# Mutating a minibinder against a Brachybacterium N-acetyltransferase

Target, an N-acetyltransferase from Brachybacterium (possibly one domain of it): MRDGARRSAALGAKQGTMIGLVGISVDQENRTGWFFYWLHAAWRGRGLASQAAATVATTALGPVSDAGWGLERLELGHRANNPASGAVARAAGFIHEGTEREKFLIDGERHDVLTYGRLPSDPLPDLLPMGWSTN

Starting minibinder, 84 residues: SIKLTPMKTKEEIKKYADTLNPEDRIMTLMQAFPEEAMKVIPSKEEAKKRLKKFKEETKDQPDLNYIYQELKKEYKKKFGEDYN

The predicted pose of the binder on its target:
Amino acid sequence: MRDGARRSAALGAKQGTMIGLVGISVDQENRTGWFFYWLHAAWRGRGLASQAAATVATTALGPVSDAGWGLERLELGHRANNPASGAVARAAGFIHEGTEREKFLIDGERHDVLTYGRLPSDPLPDLLPMGWSTN
Amino acid sequence: SIKLTPMKTKEEIKKYADTLNPEDRIMTLMQAFPEEAMKVIPSKEEAKKRLKKFKEETKDQPDLNYIYQELKKEYKKKFGEDYN
């Protein structure tokens, strides 16, 4: 697991109502981030994960002078048997990079992990940005 | 009116988590601070419940398996046995 400050964005519909989280584990020395997200089941399948992930990833890779977080690379991985996660990753502008064979042991089974990266120079996703709260 | 709330520090994440219902609060802390979350869970039985729910809630999301593995490691540190 990467050490570093966590940065997160909570996705909410109303005050006190959480839909999900988008988080990044930051490696400050390398200015890289390990990207993850989670939504409550009731909010899945609506394009919200893709939109939120794209928005947060773009901000994270943006220069600090433009209200970005100044990271220079984002990474994520998902189990190969979870193709919906791959679709969200690609819609959020992440590019497939490889496969970590038999990376995790879960319930007695070994799982491959597909890996992705996104760079500041990569094309922006064609998704409408989600708004940021001022709180 | 779906919005993103930025939380740039540990203190901001904890402050936000304190505004949530108990289930969302612990889910947030488990994702953001696995070691600290495990420390505040009051019993082995509650820890097993939370790990099971975490696995179920994250099965179809981007790979939270790295965090799940960290949570299992913290369980072993606290209770002296593997979580299965």

In the starting design, the binder's N-terminal strand paired with the target's Ser8 to Gly12 and Gly131 to Ser133. Its second helix lay across target Met18, Leu21 and Trp38, while its fifth helix met an aromatic surface that included Trp34, Phe36 and Phe104.

All structures and binding effects here were computed, and none was measured in an experiment. Each mutant was compared with the parent sequence, meaning the best design up to that point.

## K3E

With K3E, predicted binding stayed put. The binder's Lys3 had formed a backbone hydrogen bond with target Gly12 and rested against Gly131. Glu3 kept the bond and leaned toward Ser133 instead. Strand pairing relies on the backbone, which may explain why reversing the charge mattered little. The parent was retained.

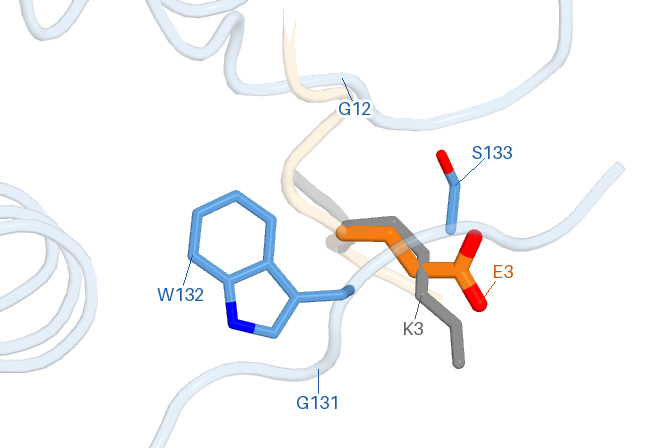
K3E is shown with the old side chain in gray, the new one in orange, and target Gly12, Gly131, Trp132 and Ser133 in blue. Dashes in these pictures mark polar contacts in a single prediction; only those that persist from model to model count as bonds in the text.

## M7Q

In the M7Q mutant, the modeled hold on the target was far weaker. The binder's Met7 had lain along target Ser8, Ala9 and Ala10. Gln7 kept the backbone pairing with Ser8 and added a hydrogen bond to it, but lost the packing. A polar amide was probably a poor substitute for methionine against these small residues.

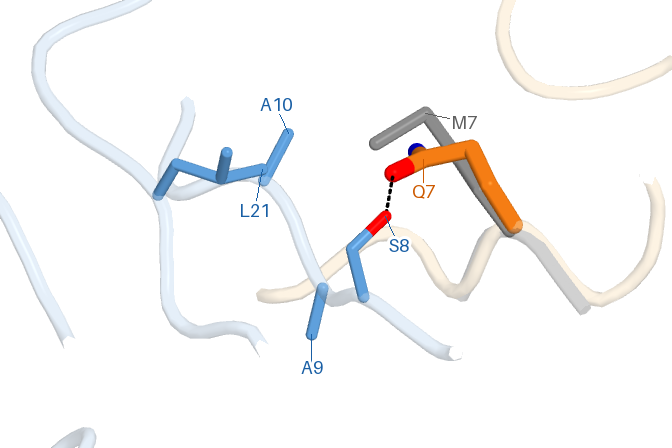
M7Q is shown beside target Ser8, Ala9, Ala10 and Leu21.

## I2F

The I2F mutant was predicted to bind less tightly than the parent. Ile2, in the binder's N-terminal loop, had nestled among target Leu11, Ile19, Leu48 and Met130. Phe2 lost Leu11 but reached Ala13 and Trp43. Wider contact did not help, perhaps because a rigid ring fitted this hydrophobic pocket awkwardly.

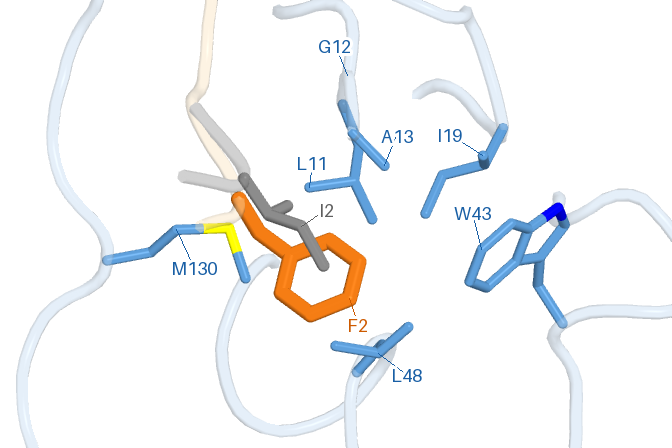
I2F is shown among target Leu11, Ala13, Ile19, Trp43, Leu48 and Met130.

## K3H

The computed verdict on K3H was detrimental. The binder's His3 preserved the backbone bond to target Gly12, but gave up lysine's contact with Gly131 without picking up Ser133 as glutamate had. Flexible side chains may settle against this stretch of the target more easily than an imidazole ring.

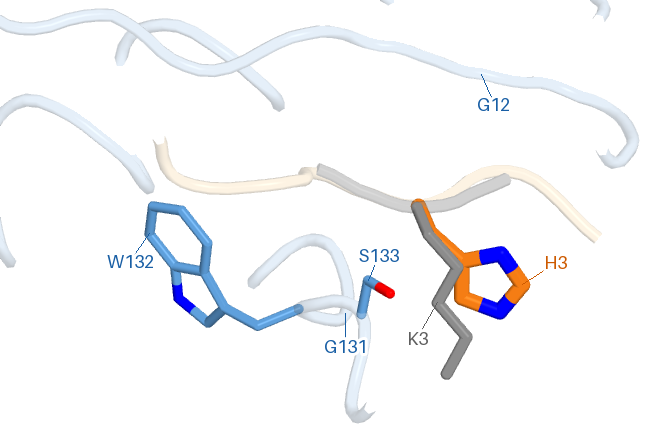
K3H is shown near target Gly12, Gly131, Trp132 and Ser133.

## L64I

When modeled, L64I appeared to leave binding unaffected. Leu64, in the binder's fifth helix, had touched target Phe36 and Trp38, whereas Ile64 touched only Phe36. An aliphatic side chain of the same size against that ring seemed sufficient, though it gave no reason to replace the parent.

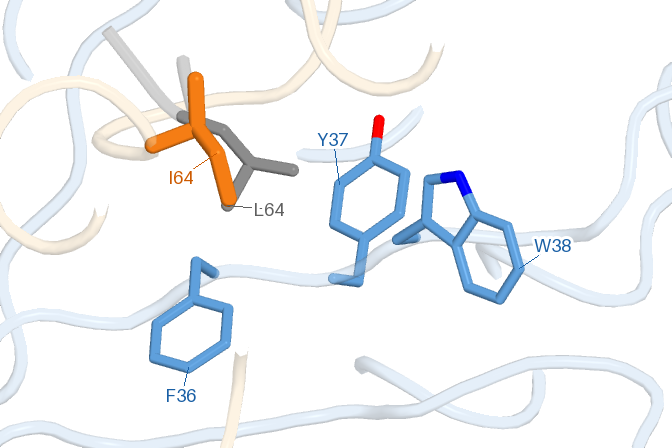
L64I is shown beside target Phe36, Tyr37 and Trp38.

## L4K

The L4K mutant's predicted affinity sank far below the parent's, and the mutant could not be placed on the target reliably. The binder's Leu4 had been enclosed by target Leu11, Thr55, Val56, Met130 and Trp132, with its backbone bonded to Gly131 and Ser133. Burying a charge in such nonpolar surroundings is costly, so lysine probably dislodged an anchor of the strand.

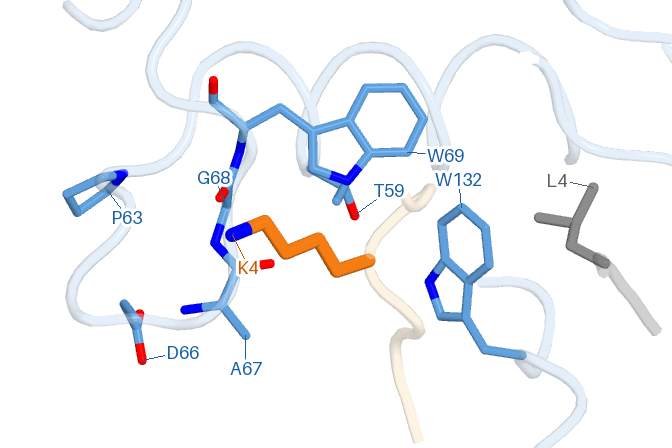
L4K, with the mutant laid onto the earlier design's pose, is shown near target Thr59, Pro63, Trp69 and Trp132.

## L64F

With L64F, predicted binding went down. The binder's Phe64 lost leucine's contacts with target Phe36 and Trp38 and only grazed Arg79 and Ile106. Since isoleucine had been tolerated, hydrophobicity alone was apparently not enough, and the larger ring may not have fitted the available space.

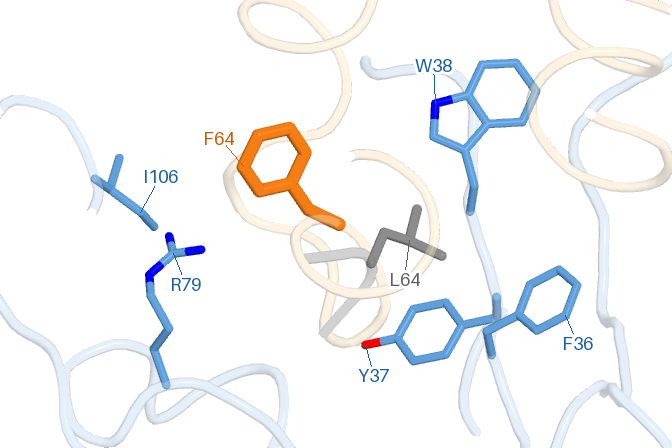
L64F is shown with target Phe36, Trp38, Arg79 and Ile106.

## Q31M

In the Q31M mutant, the modeled hold on the target was stronger. Gln31, in the binder's second helix, had lain against target Leu21 and Trp38, with a backbone hydrogen bond to Arg6. Met31 made the same contacts, so the gain plausibly came from replacing a polar amide with a nonpolar side chain on a hydrophobic patch.

Elsewhere, binder Met7 reached target Leu21 and binder Lys10 met target Met1, while binder Ile2 lost target Leu11. Q31M was carried forward into the parent sequence.

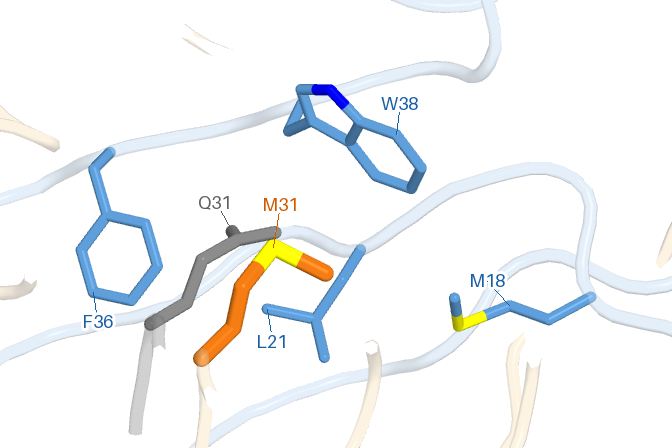
Q31M is shown against target Met18, Leu21, Phe36 and Trp38.

## P62Y

The P62Y mutant was predicted to bind about as tightly as the new parent. There, Pro62 of the binder's fifth helix had rested on target Arg79. Tyr62 lay against Tyr37, Trp38, Leu39 and Ala49 instead, while the new contacts of binder Met7 and Lys10 disappeared. Gains and losses may have balanced, and proline stayed.

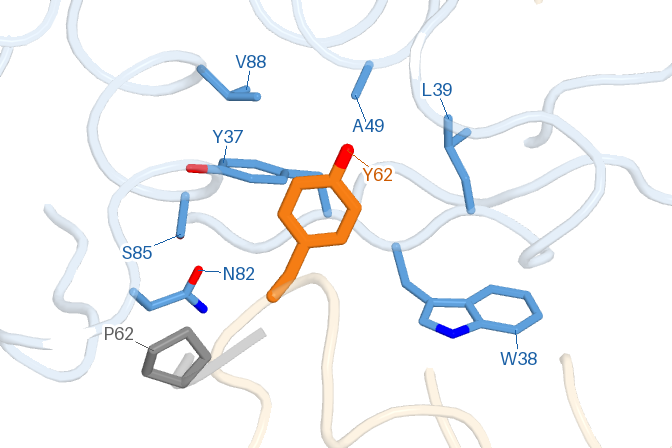
P62Y, with the old binder laid onto the new pose, is shown near target Tyr37, Trp38, Leu39 and Ala49.

## E70Q

E70Q was computed to be inconsequential and was not kept. Glu70, in the binder's fifth helix, had formed a salt bridge with target Arg6, and Gln70 replaced it with a hydrogen bond. A neutral polar partner seemed to serve the arginine equally well from this position.

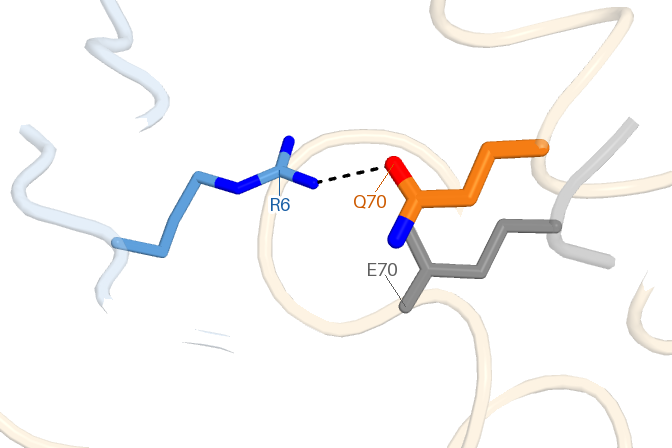
E70Q is shown beside target Arg6.

## D24K

When modeled, D24K appeared to impair binding severely. Asp24, in the binder's second helix, had touched target Met18 and hydrogen-bonded to His40. Lys24 lost both interactions and bonded to the backbone of Met18 instead. A short carboxylate can accept a hydrogen bond from histidine, which a long, positively charged lysine cannot, and this likely contributed to the drop.

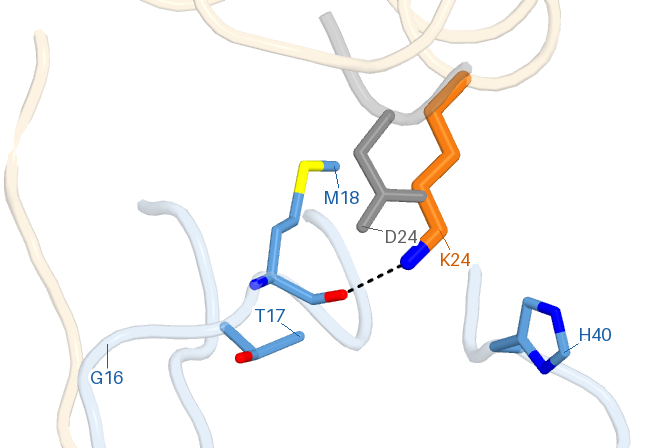
D24K is shown near target Gly16, Thr17, Met18 and His40.

## I2M

The I2M mutant's predicted affinity stayed about level with the parent's, so isoleucine remained. The binder's Met2 kept target Ile19, Leu48 and Met130 and added Ala13 and Trp43. Phenylalanine had touched the same residues and fared worse, so the contacts alone did not explain the difference. Methionine's flexibility may have allowed an easier fit.

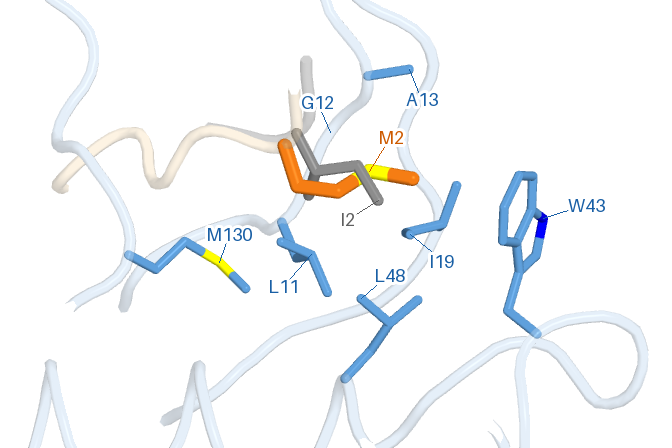
I2M is shown among target Ala13, Ile19, Trp43, Leu48 and Met130.

## T28V

With T28V, predicted binding hardly moved. Thr28, in the binder's second helix, had only brushed target Met18 and Leu21. Swapping its hydroxyl for a methyl brought Val28 against Met18, but binder Met7 lost target Leu21. This position seemed peripheral, and the mutation was left behind.

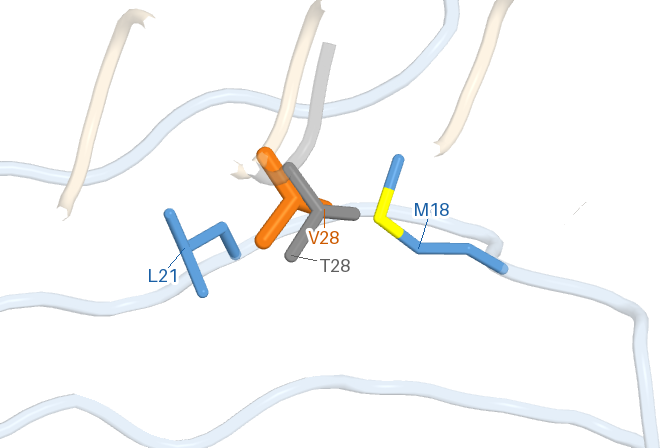
T28V is shown beside target Met18 and Leu21.

## D63E

In the D63E mutant, the modeled hold on the target was stronger. In the parent, Asp63 of the binder's fifth helix had made only marginal contact with target Gly77. Glu63 formed salt bridges with target Arg2 and Arg6, hydrogen-bonded to Ser25, and lay against Trp34 and Phe36. The charge was unchanged, so the extra methylene probably helped by bringing the carboxylate within reach of partners.

Nearby, binder Lys59 gained a salt bridge with target Asp107, and binder Pro62 now sat against target Gly77, Phe104 and Val113. D63E joined Q31M in the parent sequence.

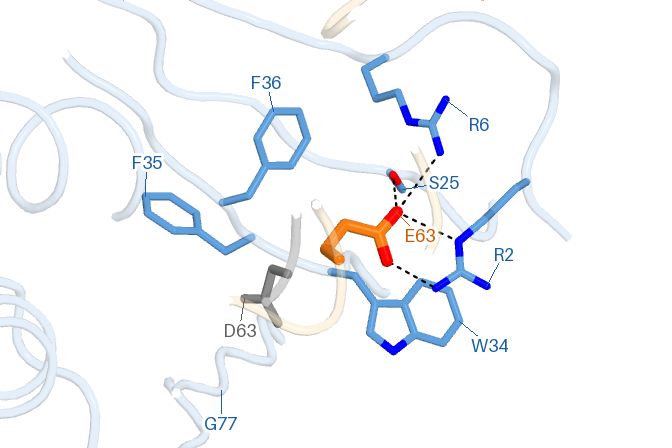
D63E is shown with target Arg2, Arg6, Ser25, Trp34, Phe36 and Gly77.

## P62V

The P62V mutant was predicted to bind about as tightly as this parent and was not adopted. The binder's Val62 kept proline's contacts with target Gly77, Phe104 and Val113 and added a backbone hydrogen bond to Gly77. Binder Leu20 and Asn21 meanwhile lost target Thr17 and Gly16, which may have offset that bond.

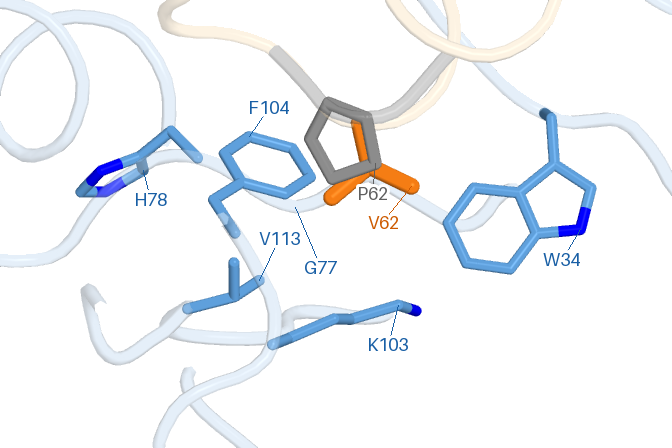
P62V is shown near target Gly77, His78, Phe104 and Val113.

## D60F

The computed verdict on D60F was neutral, and the parent stood. Asp60, in the loop before the binder's fifth helix, had touched target His78 and hydrogen-bonded to Asn82, Ser85 and the backbone of Arg79. Phe60 kept only the backbone-to-backbone bond with Arg79, but laid its ring against Arg79 and Asn82. Packing may have compensated for the lost polar bonds.

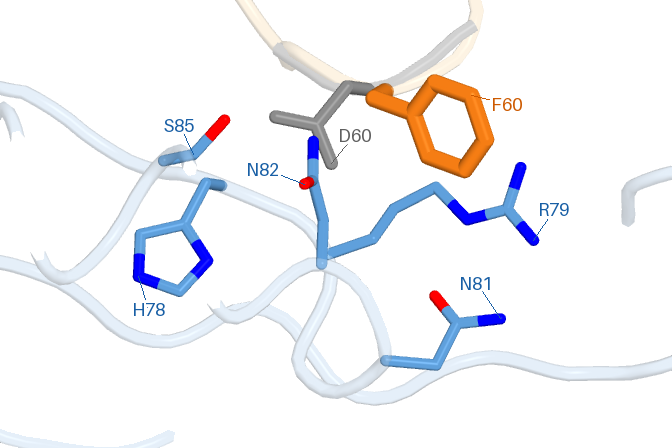
D60F is shown beside target His78, Arg79, Asn82 and Ser85.

## L64A

When modeled, L64A appeared to impair binding greatly. The binder's Leu64 had still rested on target Phe36, whereas Ala64 made no persistent contact with the target. Binder Met31 gained contact with Phe36, but that did not rescue the mutant. Alanine was probably too small for a space that leucine and isoleucine had filled and phenylalanine had fitted poorly.

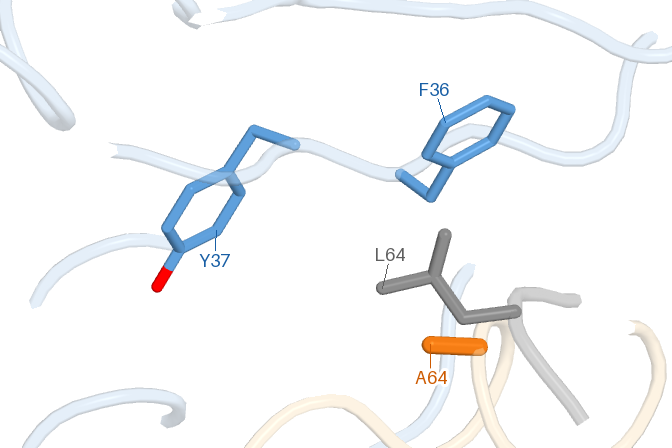
L64A is shown next to target Phe36 and Tyr37.

## The resulting design

The best design overall carried Q31M and D63E. It was predicted to bind far better than the starting minibinder, and its interface was modeled with confidence.

Final sequence: SIKLTPMKTKEEIKKYADTLNPEDRIMTLMMAFPEEAMKVIPSKEEAKKRLKKFKEETKDQPELNYIYQELKKEYKKKFGEDYN

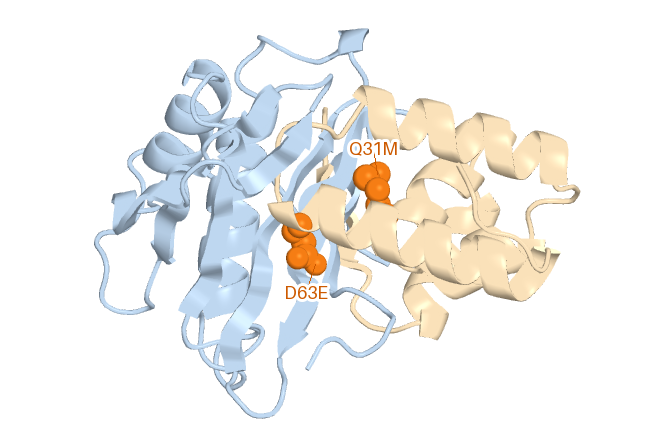
The whole final complex is shown with the target in pale blue, the binder in pale orange, and the side chains that differ from the start as orange spheres.

## What this target wants from a binder

The predictions favored an N-terminal strand paired with the target's backbone and anchored by nonpolar side chains. Binder Leu4 filled the pocket around target Leu11, Val56 and Trp132, and binder Met7 lay by target Ser8 and Leu21. Binder position 2 accepted isoleucine or methionine, and position 3 accepted lysine or glutamate.

In the binder's helices, the predictions favored methionine at 31 against target Leu21 and Trp38, and a medium-sized aliphatic residue at 64 against target Phe36. They also favored well-placed acids: aspartate at 24 for target His40, and glutamate at 63, long enough to reach target Arg2, Arg6 and Ser25. Binder positions 28, 60, 62 and 70 tolerated the substitutions tried without gaining from them.

The predictions argued most strongly against lysine at binder positions 4 and 24, glutamine at 7 and alanine at 64. Phenylalanine at 2 or 64 and histidine at 3 were also disfavored. Overall, matching a side chain's length and polarity to its surroundings seemed to matter more than touching additional target residues.